Client: My target is an SRPBCC family protein from Actinomycetes: MNDPVALPGMDPIDRLAVLEAGLPGAAVRQRRIAAPFDAVWRVIADLENTVPRYEPAVARLRIVEERGEFLRLLVEDGSGREDPMDARLRPGWCLMQSAAVVVAFAARPLDGATLLAHLEHRRVRDAAPGGGGPGGGGPPDRDAALAKIDEELRTIERLATGV

The starting minibinder is: MSEEVVEVEVEDGDGIKARLLDVFEGPYSDALRDYEFVITYKGKNYIVFAAKTADGEVSAAIDKEPPEEVEKKIKEFVSFVISKIKR

The predicted pose of the binder on its target:
Amino acid sequence: MNDPVALPGMDPIDRLAVLEAGLPGAAVRQRRIAAPFDAVWRVIADLENTVPRYEPAVARLRIVEERGEFLRLLVEDGSGREDPMDARLRPGWCLMQSAAVVVAFAARPLDGATLLAHLEHRRVRDAAPGGGGPGGGGPPDRDAALAKIDEELRTIERLATGV
Amino acid sequence: MSEEVVEVEVEDGDGIKARLLDVFEGPYSDALRDYEFVITYKGKNYIVFAAKTADGEVSAAIDKEPPEEVEKKIKEFVSFVISKIKR
């Protein structure tokens, strides 16, 4: 018999900061989106339809197994190469991991809007297909990684607000 | 909610206990694992989120930041507990 947790869970934005501290070189940005939490999170949580819209390296994402909040994904690049990912998805928290990349979203309501944070961390300089990093044509650049994440957050904002 | 609570009790000789509420790990990669605990220490419960990376380093934060001495004890214990969890 499982006892329910007596205390509320940690704020997902604070959880993301723990991941950032443990992943040197991770790129993290956050954005206040003028849309209700449910509207923003519906976009994030619809992984198969949304990930390819903001991540050009991903041609297709499939959920191949779902057990509660645990998901197994297959992420396909433009050449047809598939990479598996482990994911955890719950309201306000999404974490996806492959051998090459960690991708996370954290969100909470903020005065009728949503505070959304996005983390990306690559483990190898040669980006695997389905990775969230800059292309392999130049040296890694933190500013470029942050600019990429800012653009992804703007795309998600457009999807959540309909503009 | 369809969340499942996984409870593992590990007790230190100093009267500190951990309950593992949640873990993220998977068969495709062990580059990152994360853990959510309830730590009971001196009659109080603390929510702790921790992450362990492939190089073995542990980062953690405690919800509602406690006094520094309590924070240090809890973080040391969490690192110990994680070192005892296989995988």

Where do they meet?

Consultant: Every structure and outcome here is computed rather than measured. The binder's Phe49, Thr53 and Ser59 lie along the target helix spanning Arg15 to Gly22. Binder Phe24 and Tyr28 rest on the target strand around Asp86, while binder Leu32 reaches target Leu19, Leu95 and Val102. Salt bridges link binder Asp22 to target Arg88 and Arg90, and binder Glu36 to target Arg15.

Client: Does the first trial, E36W, improve binding?

Consultant: No, a large regression is predicted. Tryptophan on the binder's second strand gives up the salt bridge to target Arg15 and finds no lasting partner. A bulky ring probably suits this polar spot poorly, and the starting design remains the incumbent.

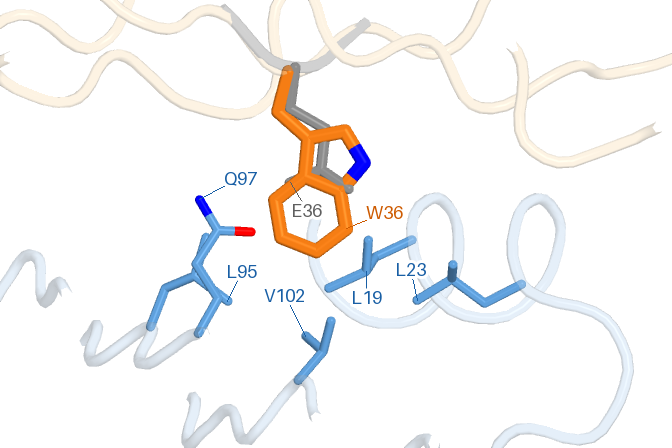
E36W, with the old binder overlaid on the new pose, shows the old side chain in gray, the new in orange, and target Leu19, Leu23, Leu95, Gln97 and Val102 in blue. Dashes in these pictures mark polar contacts in a single prediction; the text counts only contacts that most of the models share.

Client: Is A50G a stronger binder than the incumbent?

Consultant: No, it is modelled as much weaker. Either residue on the third strand only grazes target Val18, but binder Tyr28 loses its packing against target Asp86. Glycine may make the strand too flexible.

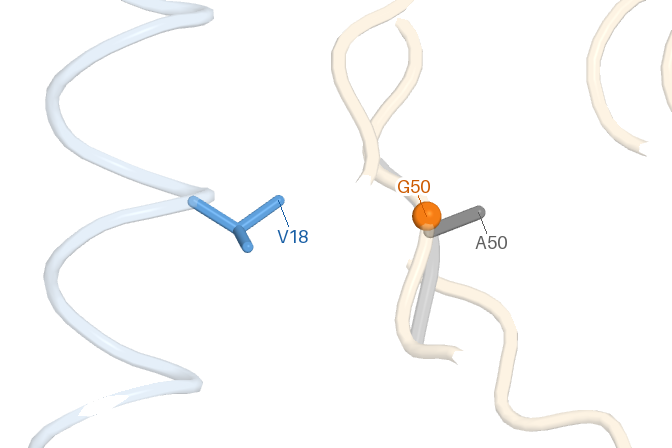
A50G is shown beside target Val18.

Client: What's A51S likely to do to binding?

Consultant: The prediction is a sharp drop. Serine brushes target Val18 and Leu19 as alanine does, but the binder shifts. Its Tyr28 leaves target Arg72, and hydrogen bonds from binder Tyr28 to target Asp86 and binder Ser59 to target Val18 disappear. A hydroxyl may be unwelcome beside these hydrophobic residues.

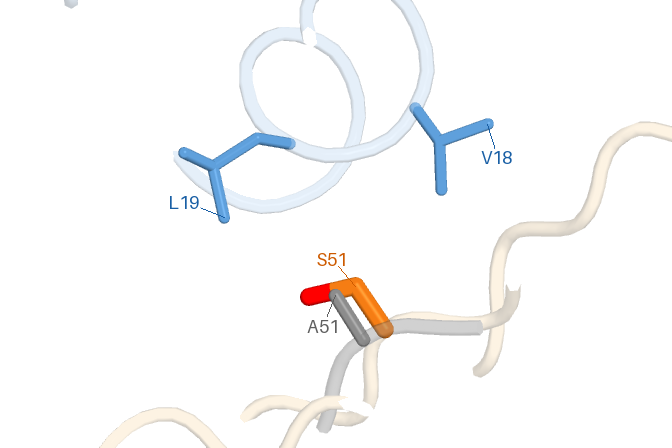
A51S is shown with target Val18 and Leu19.

Client: Is V23E an improvement?

Consultant: No, a predicted regression. Valine on the first strand skims target Arg88; glutamate skims that and target Phe70 without forming a salt bridge. Binder Tyr28 also loses target Arg72. Valine's preference for strands may matter here.

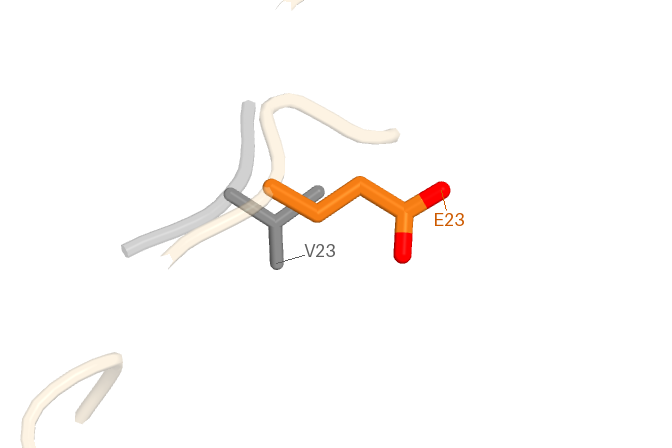
V23E is shown with no target residue near enough to draw.

Client: Does L32E bind more strongly?

Consultant: No, it is expected to be far weaker. Leucine sits among target Leu19, Leu95 and Val102, its backbone hydrogen-bonded to target Gln97. With glutamate, the binder has no reliable placement, plausibly because burying a charge there is costly.

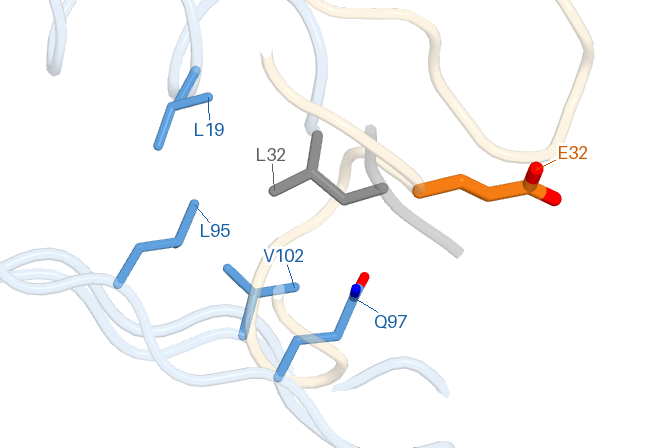
L32E is overlaid on the earlier pose, with target Leu19, Leu95, Gln97 and Val102.

Client: What should I expect from E36Q?

Consultant: Likely nothing, by the prediction. The salt bridge gives way to light contact with target Gly9, Met10 and Arg15. The charge thus seems dispensable if the side chain stays polar and similarly shaped. Ties are not carried forward.

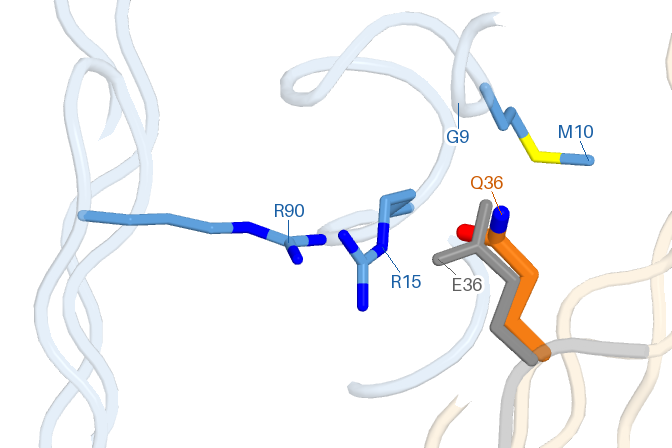
E36Q is shown with target Gly9, Met10, Arg15 and Arg90.

Client: Does E3I improve anything?

Consultant: No, predicted binding is neither better nor worse. Neither residue at this binder loop position keeps contact with the target.

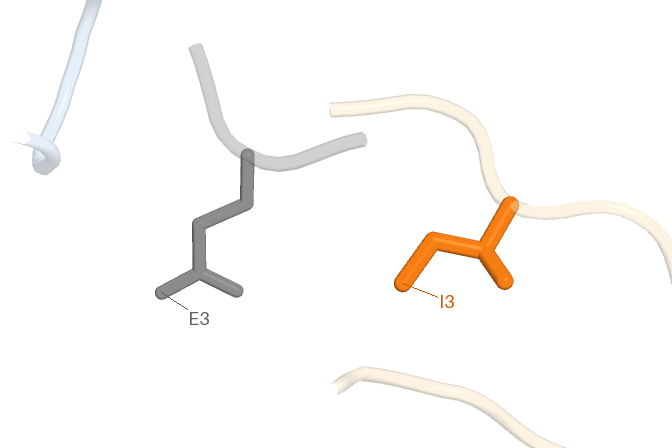
E3I is shown with the old binder overlaid on the new pose and no target residue nearby.

Client: Is D22Y stronger than the incumbent?

Consultant: No, it is computed to be weaker. Tyrosine lies against target Phe70 and Arg88 but forfeits the salt bridges to target Arg88 and Arg90. Binder Met1 gains packing and binder Glu36 pairs with target Arg88, apparently without making up the loss.

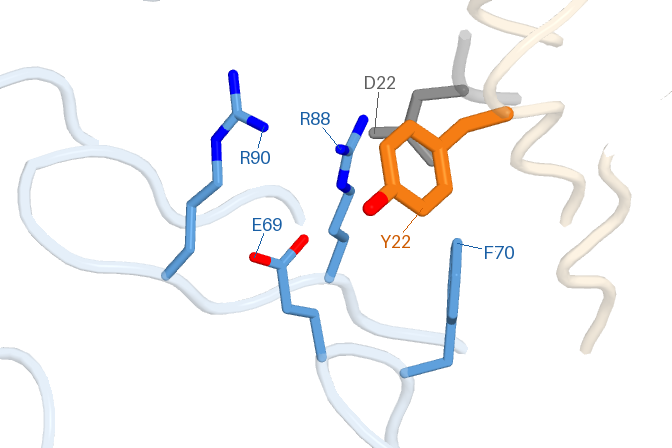
D22Y is shown with target Glu69, Phe70, Arg88 and Arg90.

Client: What's I47T likely to do?

Consultant: Little, according to the prediction. Packing against target Leu7 becomes a glancing contact with target Met10. Binder Tyr28 loses target Arg72 and Asp86 but gains Ala99, and binder Pro27 meets target Asp86. These changes may cancel out.

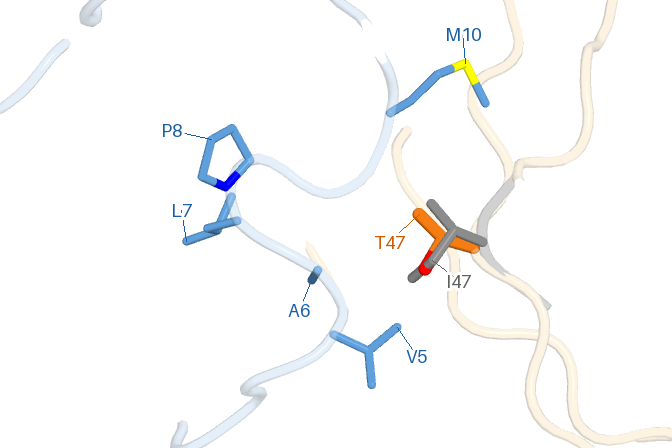
I47T is shown with target Val5, Ala6, Leu7, Pro8 and Met10.

Client: Does A61P represent an improvement?

Consultant: No, a severe predicted regression. Alanine only brushes target Met10 and Val18, yet with proline no dependable complex emerges. Proline lacks a backbone amide hydrogen and may disrupt the binder's fourth strand.

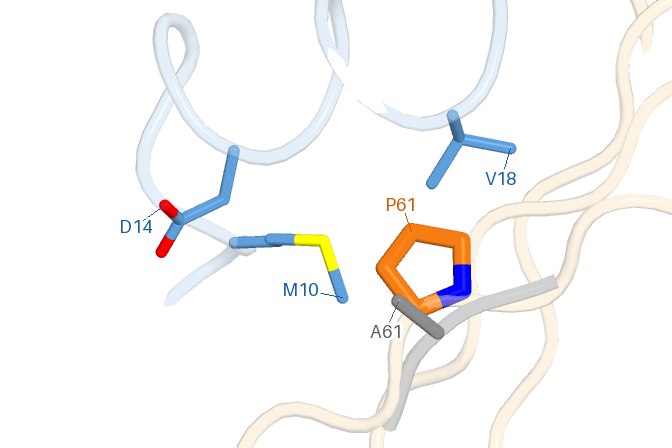
A61P is overlaid on the earlier pose, with target Met10, Asp14 and Val18.

Client: Is S59T a stronger binder?

Consultant: Yes, it is predicted to be stronger. On the fourth strand, threonine keeps serine's hydrogen bond to the backbone of target Val18 and its contact with target Ala21, while also reaching target Gly22. The added methyl probably fits where glycine leaves room on the helix. This variant becomes the incumbent.

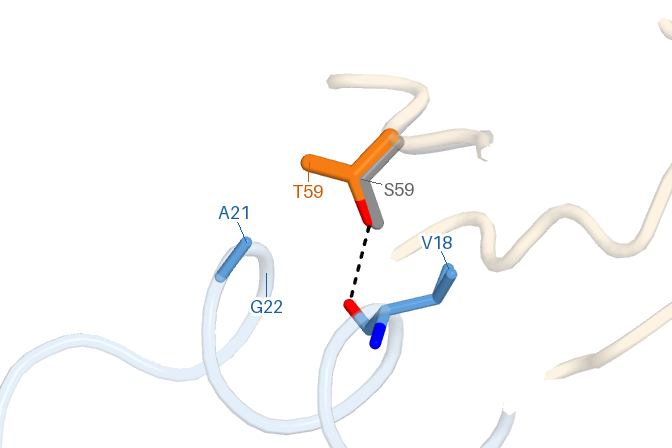
S59T is shown with target Val18, Ala21 and Gly22.

Client: What's adding A31L likely to do to binding?

Consultant: It is expected to enhance it. Alanine in this binder loop touches only target Arg123. Leucine keeps that, spreads across target Ala99, Ala100, Val101 and Val102, and makes a backbone hydrogen bond to target Gln97, as binder Asp30 now does too. Binder Thr53 gains target Leu23, though binder Ser29 and Leu32 lose packing against target Gln97 and Leu95, respectively. Covering the hydrophobic patch probably outweighs those losses. The incumbent now carries S59T and A31L.

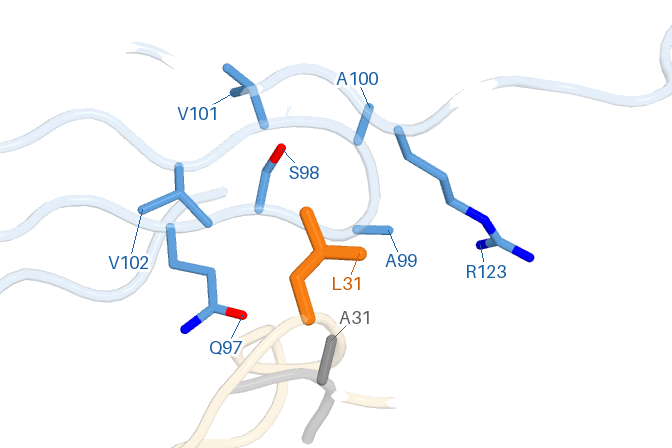
A31L is shown with target Gln97 through Val102 and Arg123.

Client: Is R19K an improvement on that?

Consultant: No, modelled binding is about the same. The edit preserves a positive charge on the first strand, where neither residue steadily engages the target.

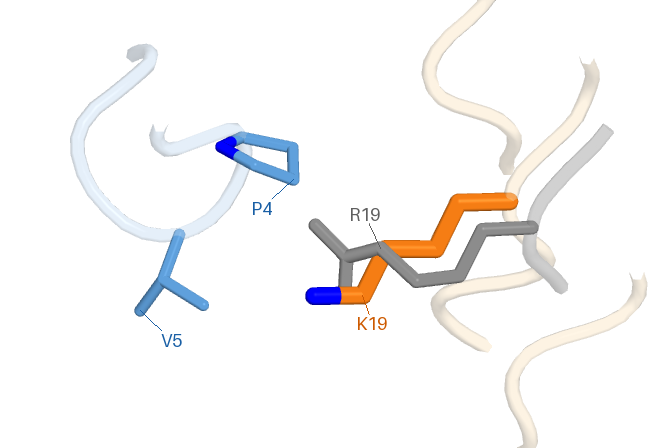
R19K is shown with target Pro4 and Val5.

Client: Is D63N stronger than the incumbent?

Consultant: No, it is predicted to be equivalent. This loop residue stays against target Met10, and asparagine adds a hydrogen bond to the backbone of target Pro8. That bond may merely replace one to water.

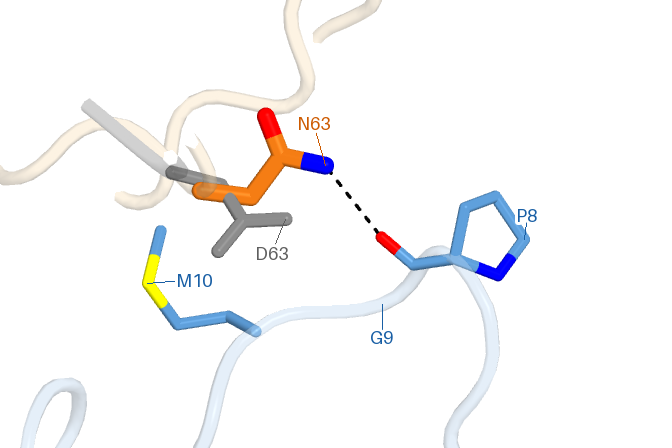
D63N is shown with target Pro8, Gly9 and Met10.

Client: How is E36I likely to affect binding?

Consultant: It is expected to diminish it greatly. Glutamate pairs with target Arg15, whereas isoleucine leaves the binder's position uncertain. Since glutamine is tolerated and tryptophan is not, the trouble seems to be hydrophobic bulk or shape more than lost charge.

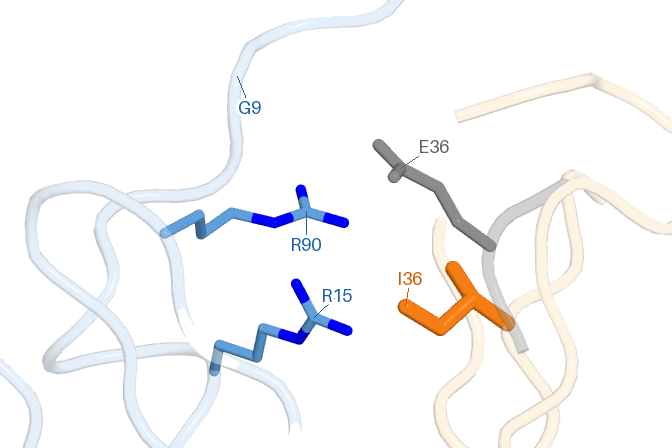
E36I is shown with target Gly9, Arg15 and Arg90.

Client: Does L32Q improve binding?

Consultant: No, a large computed regression. In the incumbent, leucine nestles against target Leu19, Leu23 and Val102; glutamine yields no trustworthy arrangement. Alongside L32E, this suggests that the patch disfavors polar side chains even when they are uncharged.

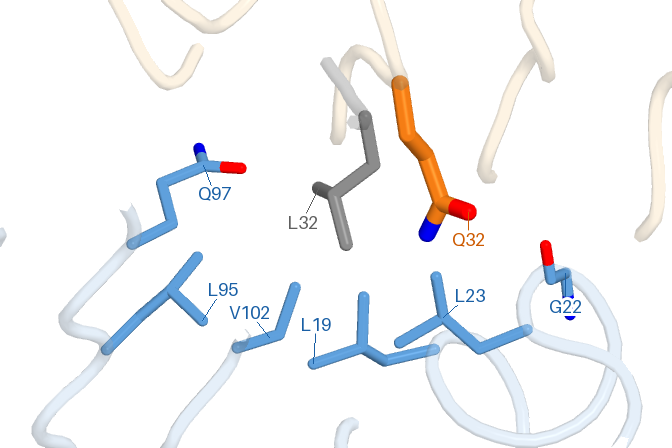
L32Q is shown with target Leu19, Gly22, Leu23, Leu95, Gln97 and Val102.

Client: Is I62Y a stronger binder?

Consultant: No, it is predicted to be weaker. Both residues on the fourth strand just graze target Met10, and binder Leu32 regains target Leu95. The contacts don't explain the decline.

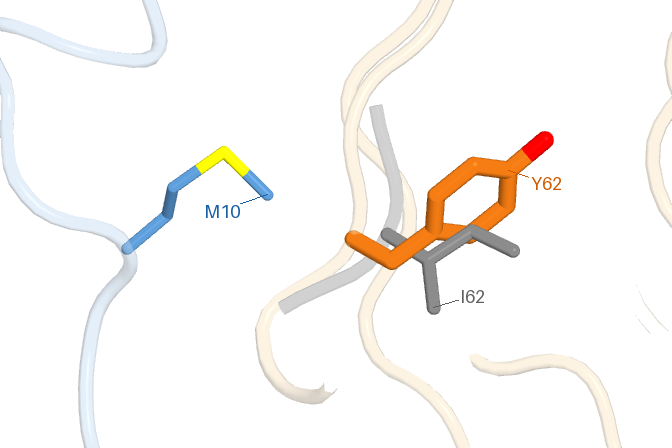
I62Y is shown beside target Met10.

Client: Which design comes out best overall?

Consultant: The one carrying S59T and A31L. It is predicted to bind far better than the start, with a confidently modelled interface: MSEEVVEVEVEDGDGIKARLLDVFEGPYSDLLRDYEFVITYKGKNYIVFAAKTADGEVTAAIDKEPPEEVEKKIKEFVSFVISKIKR

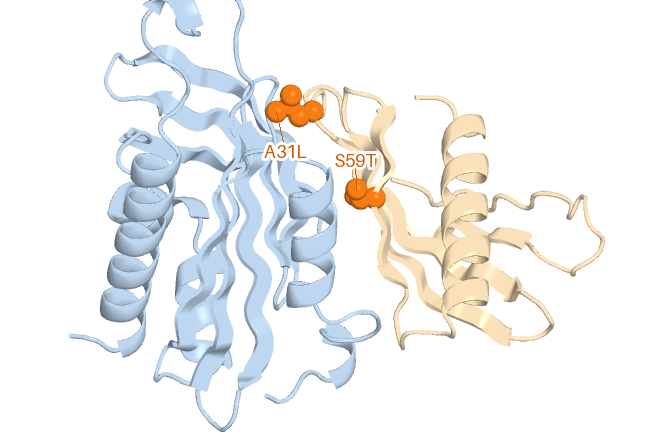
The whole complex shows the target in pale blue and the binder in pale orange, with the A31L and S59T side chains as orange spheres.

Client: So what does this target want from a binder?

Consultant: The predictions favor leucines at binder positions 31 and 32, covering the target's Ala99 to Val102 stretch, Leu19 and Leu23. They favor threonine at binder position 59 against the target helix, aspartate at 22 facing target Arg88 and Arg90, and glutamate or glutamine at 36 near target Arg15. Binder Phe24, Tyr28 and Phe49 supply broad aromatic packing, though no trial tests them.

They disfavor polar residues at binder position 32, bulky hydrophobic ones at 36, and trading the salt bridges at 22 for a ring. Strand positions with little target contact also call for care: glutamate at 23, glycine at 50, serine at 51, proline at 61 and tyrosine at 62 all reduce predicted binding.